User: The target is the type I restriction modification DNA specificity domain-containing protein from Alistipes, possibly just one domain of it.

Target sequence: MTKKGDILLERSGGTKDNPVGRVAYFNENDAYVANNFTQTLRSIGDIESYYLFHFLFYYYKMNKMKIRSMGNQTTGIQNLNMDDYMQIAIPVPPREHQELFISIAKQAEKSKSELRQAIEKIDRVMKSLMQ

Starting antibody Fv, numbered sequentially along each chain: VH: EVQLVQSGAEVKKPGESLRISCKGSGYTFTSYYIEWVRQMPGKGLEWMGDIYPDDSDTTYSPSFQGHVTISADKSISTAYLQWSSLKASDTAMYYCARVYKPPSSILDYWGQGTLVTVSS VL: DIVMTQTPLSLPVTPGEPASISCKSSQSVLLLANGRYPMTWYLQKPGQSPQLLIYWDSKRFSGVPDRFSGSGSGTDFTLKISRVEAEDVGVYYCQNAVFFQVTFGQGTKLEIK

A model of the two together, with the target as the first chain:
């Protein structure tokens, strides 16, 4: 059952230019059941859900070819190897740094005309978080 | 049996070009990343970069970006590490390794190493 | 970039005795799966290429003896050898990887006294 703060991960589908593994943030408390083409991810520990979502969203955008290598394609439909995907390493900075990343990402969502500047800011924050 | 076999030792002069090779066998070469690792004499391991031979997707360490070229020829299951102009500081042992799990860069099989000596 | 710091850099050990090697990362990093850490350990025996010992902070690679164990959390990780044997001589390296950027520790040289 899908809850607010869950992340929906694309397990099957994709295209040549958009490999399987896209993510969406679930922003409502509803009795949803994820379909056969998605996987529900739920944050644990000191990782905030919205931080995890934006990190995985950024990860996908910046590493499409690496994500593609986690897919199996036999008939033109990609199936994400969850064993590989679940090995993605997530930086766990102090909460205030997670909040900073979230605030920059939310600002970018509100203004698409500033998207390039927001991507550059996120990139700098991500590099700082990984040192 | 999975094997990575590297080309033989090289003795070169500063300014010369060089390409060393890493041939994979016993597995589907195009399904795994190959990484290159430098080990300077008496020193530790340094990651140089990787390549996915299927599509030549390549990532470089910032320390080696622009200094080396990583490539692959999937038709002969071979990855390459290449310098256009060697320096004495390039003297080192160079390993290739197969990536078992790409996000974590778990290196399950390693080549035997290629010693490159750059001196006049 | 993540900095990996190993201690000690040199570790003389009497055969049959335990050994312990520490690796500290400059940043806490978790695997998306199961809350494990992306910490990998390698052994480079004299004159040989490195070989995989431990991955996911504590999982032994196929064929690795059970006297080798990995543990740790946050930024602090340990490789333990419960009873050192002559064949364990070499340099041990820890490794972390984030965003396909790989960092090795400086290495710990284990020697028999």
């Amino acid at each position: 059952m899908t809850k607010k703060g869950d992340i929906l991960l694309e397990r099957s589908g994709g295209t040549k230019d958009n490999p399987v593994g896209r993510v969406a943030y679930f922003n409502e408390n509803d009795a949803y059941v994820a379909n056969n083409f998605t996987q529900t991810l739920r944050s644990i520990g000191d990782i905030e859900s919205y931080y995890l979502f934006h990190f995985l969203f950024y990860y996908y955008k910046m590493n499409k070819m690496k994500i593609r290598s986690m897919g199996n394609q036999t008939t033109g439909i990609q199936n994400l190897n969850m064993d590989d995907y679940m090995q993605i390493a997530i930086p766990v900075p102090p909460r205030e740094h997670q909040e900073l990343f979230i605030s920059i990402a939310k600002q970018a969502e509100k203004s698409k005309s500033e998207l390039r500047q927001a991507i550059e800011k996120i990139d700098r924050v991500m590099k700082s978080l990984m040192q | 049996e999975v094997q990575l076999v590297q080309s033989g030792a090289e003795v070169k002069k500063p300014g010369e070009s060089l390409r060393i090779s890493c041939k994979g066998s016993g597995y589907t070469f195009t399904s795994y990343y190959i990484e290159w690792v430098r080990q300077m004499p008496g020193k530790g391991l340094e990651w140089m970069g990787d390549i996915y031979p299927d599509d030549s997707d390549t990532t470089y360490s910032p320390s080696f970006q622009g200094h080396v070229t990583i490539s692959a020829d999937k038709s002969i299951s071979t990855a390459y590490l290449q310098w256009s102009s060697l320096k004495a500081s390039d003297t080192a042992m160079y390993y290739c390794a197969r990536v078992y799990k790409p996000p974590s860069s778990i290196l399950d099989y390693w080549g035997q190493g290629t010693l490159v000596t750059v001196s006049s | 970039d993540i900095v990996m710091t190993q201690t000690p850099l040199s570790l003389p050990v009497t055969p049959g005795e335990p050994a312990s090697i520490s690796c500290k990362s400059s940043q806490s990093v978790l695997l998306l799966a199961n809350g494990r850490y992306p910490m990998t350990w390698y052994l480079q025996k004299p004159g040989q290429s490195p070989q995989l010992l431990i991955y996911w902070d504590s999982k032994r690679f196929s064929g690795v003896p059970d006297r080798f164990s990995g543990s740790g959390s946050g930024t602090d990780f340990t490789l333990k050898i419960s009873r050192v044997e002559a064949e364990d001589v070499g340099v041990y390296y820890c490794q972390n990887a984030v965003f396909f950027q790989v960092t090795f520790g400086q290495g710990t040289k284990l020697e028999i006294k």

All structures and binding outcomes here are predictions, with no experimental measurements behind them.

What does VL S28M/F99I/F100H do?

Advisor: It is predicted to weaken binding, and no reliable pose emerges. In the parent, VL S28 makes a backbone hydrogen bond with target V92, F99 nestles among target F55, Y58, Y59, M126 and M130, and F100 touches target Y59 and K66. Replacing both phenylalanines may loosen that packing.

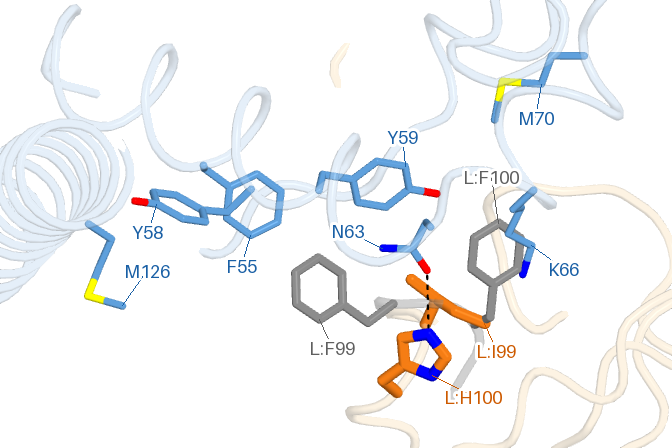
VL F99I/F100H near target F55, Y59 and K66, with old side chains gray, new ones orange and target residues blue. Each close-up shows one of several predicted models, with close polar atoms joined by dashes; a bond that most other predictions lack is treated as absent in the text.

User: How about VH Y33D/S104N with VL V98M?

Advisor: This mutant is computed to be unfavorable, with its placement unresolved. The parent's VH Y33 rests on target K66 and S69, VH S104 bonds to target Q87's backbone, and VL V98 meets target A89, P91 and M130. Losing the ring or crowding the valine's site could each hurt.

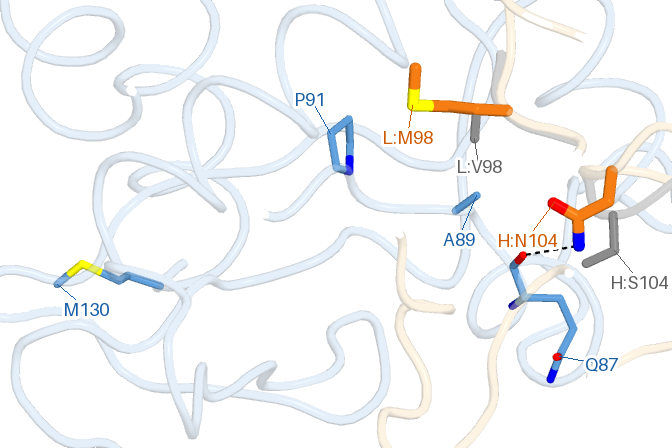
VL V98M and VH S104N beside target Q87, A89, P91 and M130.

User: And VH V99G/S105Y with VL F100G?

Advisor: These changes are predicted to be deleterious, leaving no dependable pose. Only VL F100 has steady target contacts in the parent. Two new glycines may make the CDR3 loops too flexible.

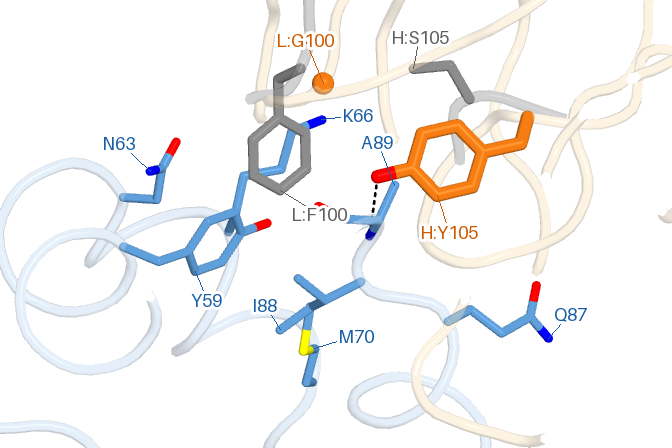
VL F100G and VH S105Y with target Y59, K66 and Q87.

User: What happens with VH D57W/K101R?

Advisor: The pair is predicted to strengthen binding and becomes the parent. VH W57 keeps the contact with target M65 but gives up the aspartate's salt bridge to target K66. VH R101 retains the salt bridge to target D84 and now lies against that residue instead of Q87. VH P102 and P103 gain contacts with target S69 and K66, while VH T59 and S104 lose hydrogen bonds. Broader packing may outweigh the polar losses, though neither change is tested alone.

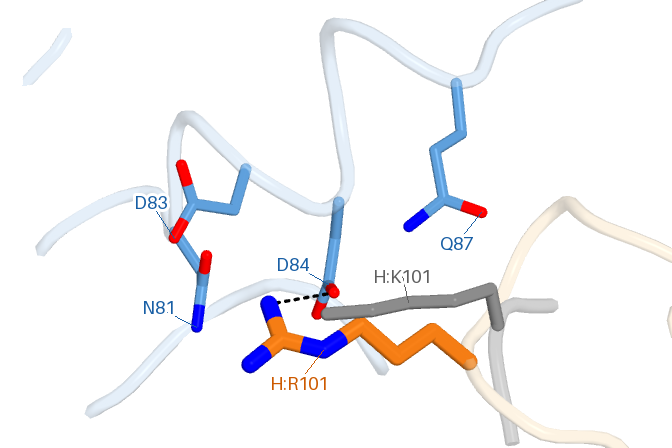
VH K101R beside target D84 and Q87.

User: What about VL S28T/L32Y?

Advisor: It is predicted to diminish binding sharply, and the pose is uncertain. Both original residues form backbone hydrogen bonds with the target, and VL L32 also tucks against target L52, Y85 and M86. Tyrosine may be too large for that hydrophobic site.

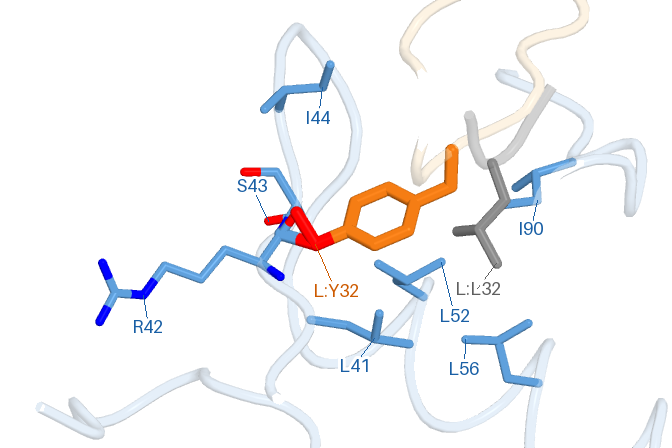
VL L32Y among target L41, L52 and I90.

User: And VH S104Y with VL F99S?

Advisor: This is computed to be highly unfavorable, without a trustworthy pose. The parent's VH S104 only grazes target Q87, whereas VL F99 covers target F55, Y59, N63 and M130. A small polar serine probably cannot fill that patch.

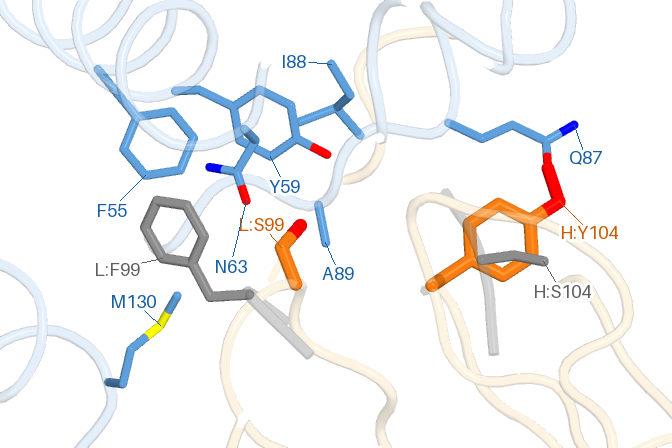
VL F99S and VH S104Y near target F55, Y59 and Q87.

User: How does VL V29I/L30F/L32H fare?

Advisor: It is predicted to weaken binding greatly, and no clear pose results. In the parent, VL V29 touches target A89, and VL L30 pairs with target I90's backbone. Reshaping this stretch while putting polar histidine in L32's hydrophobic site may disturb the pairing.

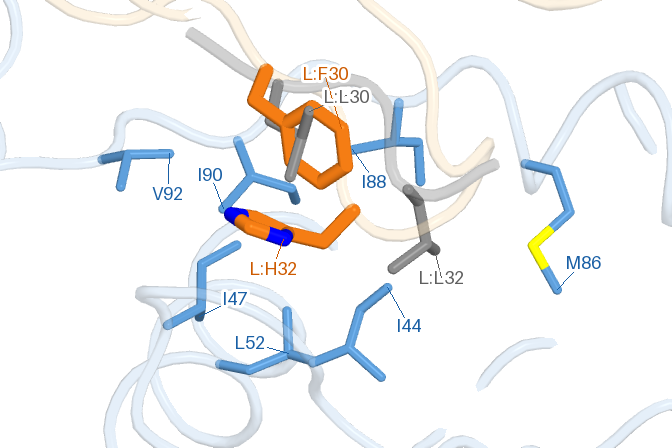
VL L32H/L30F overlaid on the parent's pose, near target L52, M86 and I90.

User: What does VH Y52L/R101N do?

Advisor: The pair is predicted to be strongly deleterious, with no settled placement. It removes the ring resting on target S69 and the charge paired with target D84. Short, neutral asparagine cannot make that salt bridge, a plausible part of the cost.

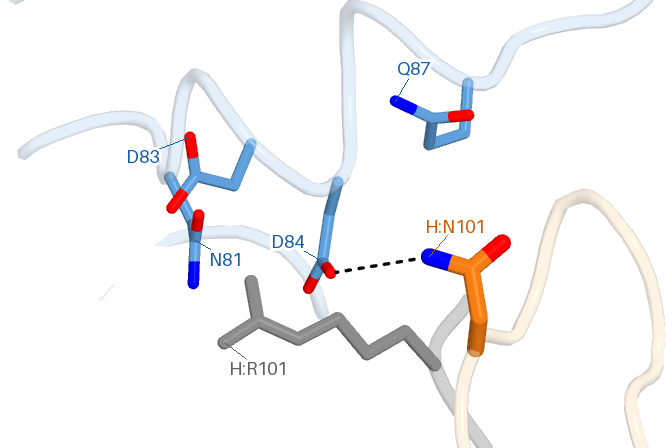
VH R101N with target D84 and Q87.

User: And VH D50A with VL F99Y?

Advisor: This mutant is computed to be very unfavorable, and its pose is unreliable. Alanine cannot keep VH D50's salt bridge to target K66, and tyrosine brings a hydroxyl into the largely nonpolar patch around VL F99. Either could be responsible.

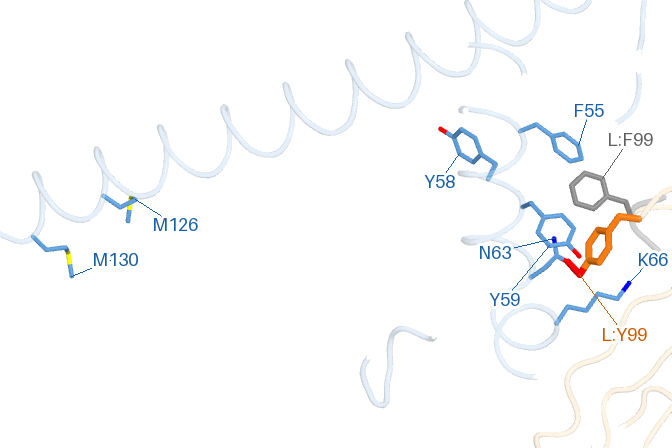
VL F99Y among target F55, Y59 and M130.

User: What about VH S105Y with VL F99L?

Advisor: It is predicted to boost binding and takes over as the parent. VH Y105 hydrogen-bonds to target K66, where serine had no steady contact. VL L99 keeps target F55, Y59 and M130 and trades N63 for Y58 and M126, suggesting that this site needs hydrophobic fit more than a ring. The earlier setback with S105Y may therefore reflect its accompanying glycines.

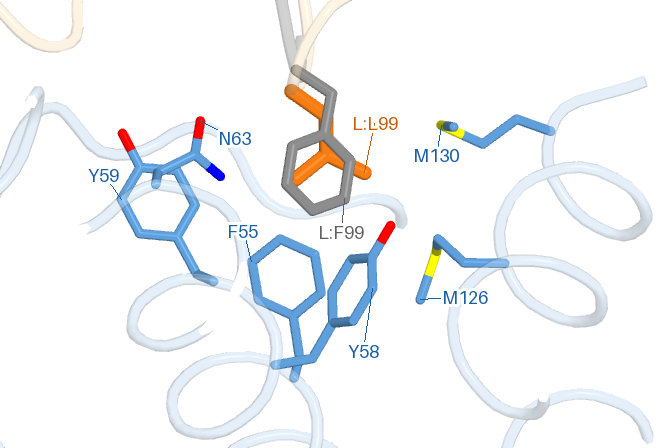
VL F99L with target F55, Y58, Y59, M126 and M130.

User: How about VH R101Y with VL F100N?

Advisor: These changes are predicted to diminish binding greatly, leaving the pose in doubt. VL F100 only brushes target Y58 in this parent, so losing VH R101's salt bridge to target D84 seems the likelier cause.

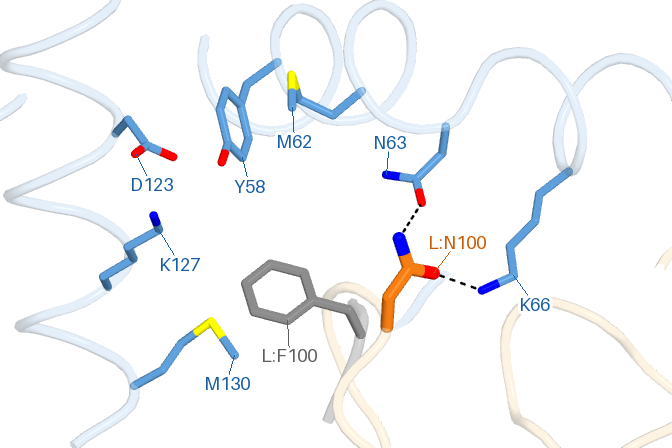
VL F100N near target Y58, N63 and K66.

User: And VL L30Y/L32G/V102I?

Advisor: It is computed to be severely unfavorable, with no credible pose. Glycine removes the side chain that meets target L52, Y85, M86 and I90, and may loosen the loop's backbone pairing. VL V102 has no lasting target contact to lose.

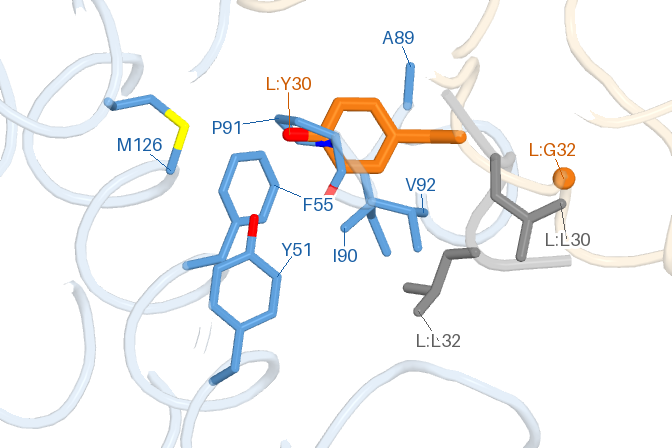
VL L32G/L30Y overlaid on the parent's pose, near target I90 and V92.

User: What happens with VL L30F/L31V/A97T?

Advisor: This mutant is predicted to weaken binding substantially, and its placement is unclear. The parent's VL L31 lies on target Q87 and A89, while VL A97 just reaches target A89. Altered side-chain shapes may displace the neighboring backbone bond between VL L30 and target I90.

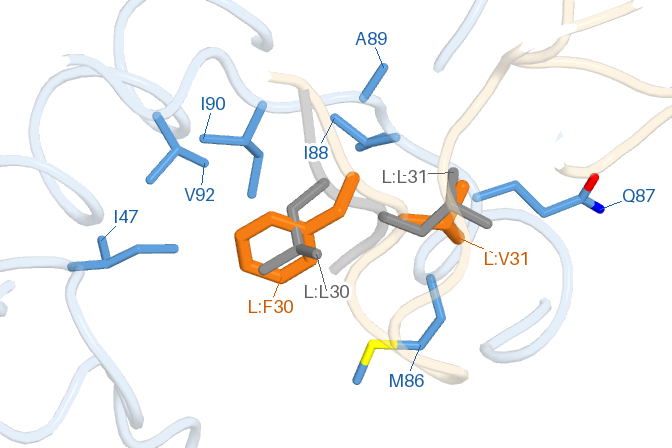
VL L30F/L31V beside target Q87, A89 and I90.

User: What about VH S56G with VL A33K/F100N?

Advisor: The combination is predicted to be beneficial and is carried forward as the parent. VL K33 keeps alanine's backbone bond and packing with target M86, VL N100 skims target N63 and K66, and VH 56 still makes no steady contact. The contacts do not explain the gain. Tolerance of F100N here does add suspicion to the earlier VH R101Y.

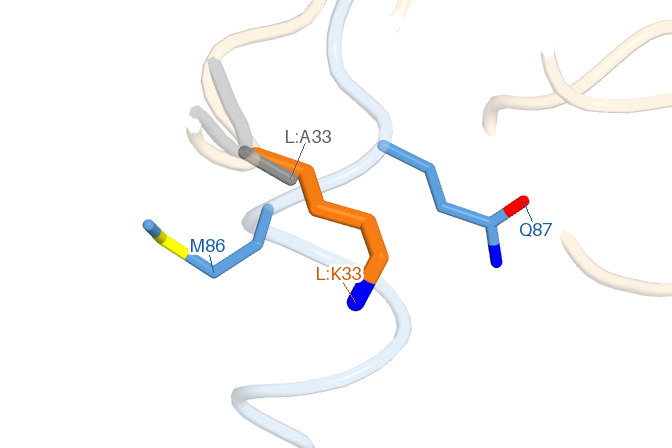
VL A33K with target M86 and Q87.

User: And VH P102D with VL L30Y/L32W?

Advisor: It is predicted to be highly deleterious, with no convincing pose. The parent's VH P102 sits against target S69 and M70, where a charge may fit poorly. Two bulky aromatics may also crowd the VL loop's pairing with target I88 and I90.

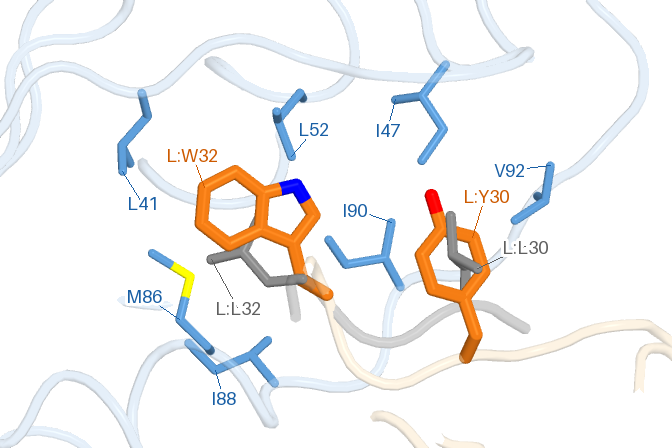
VL L32W/L30Y near target L52, I88 and I90.

User: How does VH W57S/Y105I fare?

Advisor: The pair is computed to be unfavorable. Serine loses the contact with target M65, and isoleucine cannot hydrogen-bond to target K66. VH Y33 and P102 also let go of target S69. New contacts between VH S104 and target Q87 apparently do not compensate.

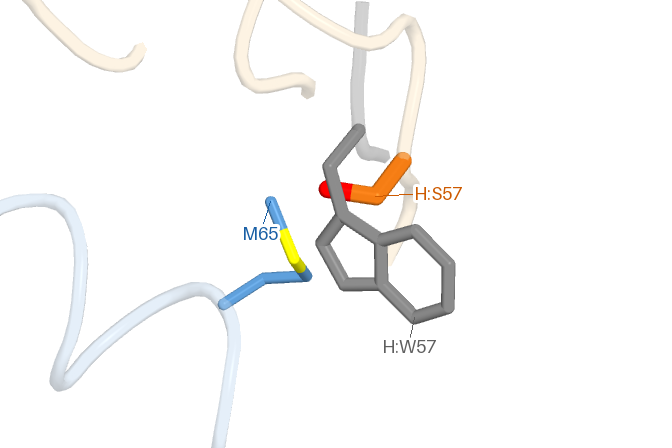
VH W57S beside target M65.

User: And VH Y105T with VL L31D?

Advisor: It is predicted to diminish binding. Threonine, probably too short, loses the bond to target K66, while aspartate keeps target Q87 but loses nonpolar A89. VH Y33 again releases target S69, despite added packing by VL L30 and L32. Both mutants replacing VH Y105 share that loss, hinting that it steadies its neighbors.

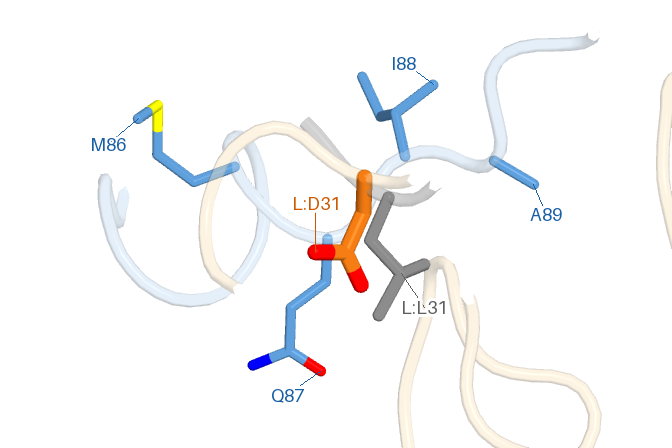
VL L31D near target Q87 and A89.

User: Which design is best overall, and what does this target want?

Advisor: The best carries VH S56G/D57W/K101R/S105Y and VL A33K/F99L/F100N. It is predicted to bind far more strongly than the start, with moderate confidence in its interface.

Final sequence: VH: EVQLVQSGAEVKKPGESLRISCKGSGYTFTSYYIEWVRQMPGKGLEWMGDIYPDDGWTTYSPSFQGHVTISADKSISTAYLQWSSLKASDTAMYYCARVYRPPSYILDYWGQGTLVTVSS VL: DIVMTQTPLSLPVTPGEPASISCKSSQSVLLLKNGRYPMTWYLQKPGQSPQLLIYWDSKRFSGVPDRFSGSGSGTDFTLKISRVEAEDVGVYYCQNAVLNQVTFGQGTKLEIK

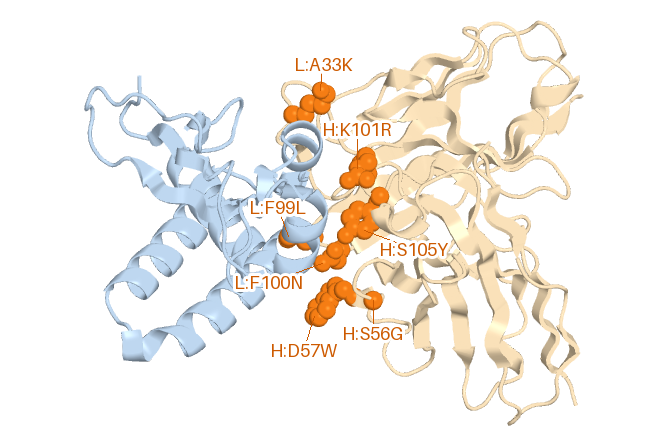
The whole final complex, with the target pale blue, the binder pale orange and changed side chains as orange spheres.

The predictions favor preserving the backbone pairing of VL 28–33 with target M86 to V92, and keeping leucines at VL 30–32. They favor compact hydrophobic side chains at VL V98 and L99, the latter filling the patch around target F55, Y59 and M130. VL 100 can do without a ring.

In VH, they favor a positive charge at 101 for target D84, tryptophan at 57 against target M65, and tyrosine at 105 reaching target K66. VH Y33, Y52, P102 and P103 cover the surface around target S69 and M70.

The predictions disfavor mutants with aromatics at VL 30 or 32, glycine at VL 32, polar groups at VL 31 or 99, or a neutral VH 101. Every mutant combines changes, so these single-position preferences remain inferences.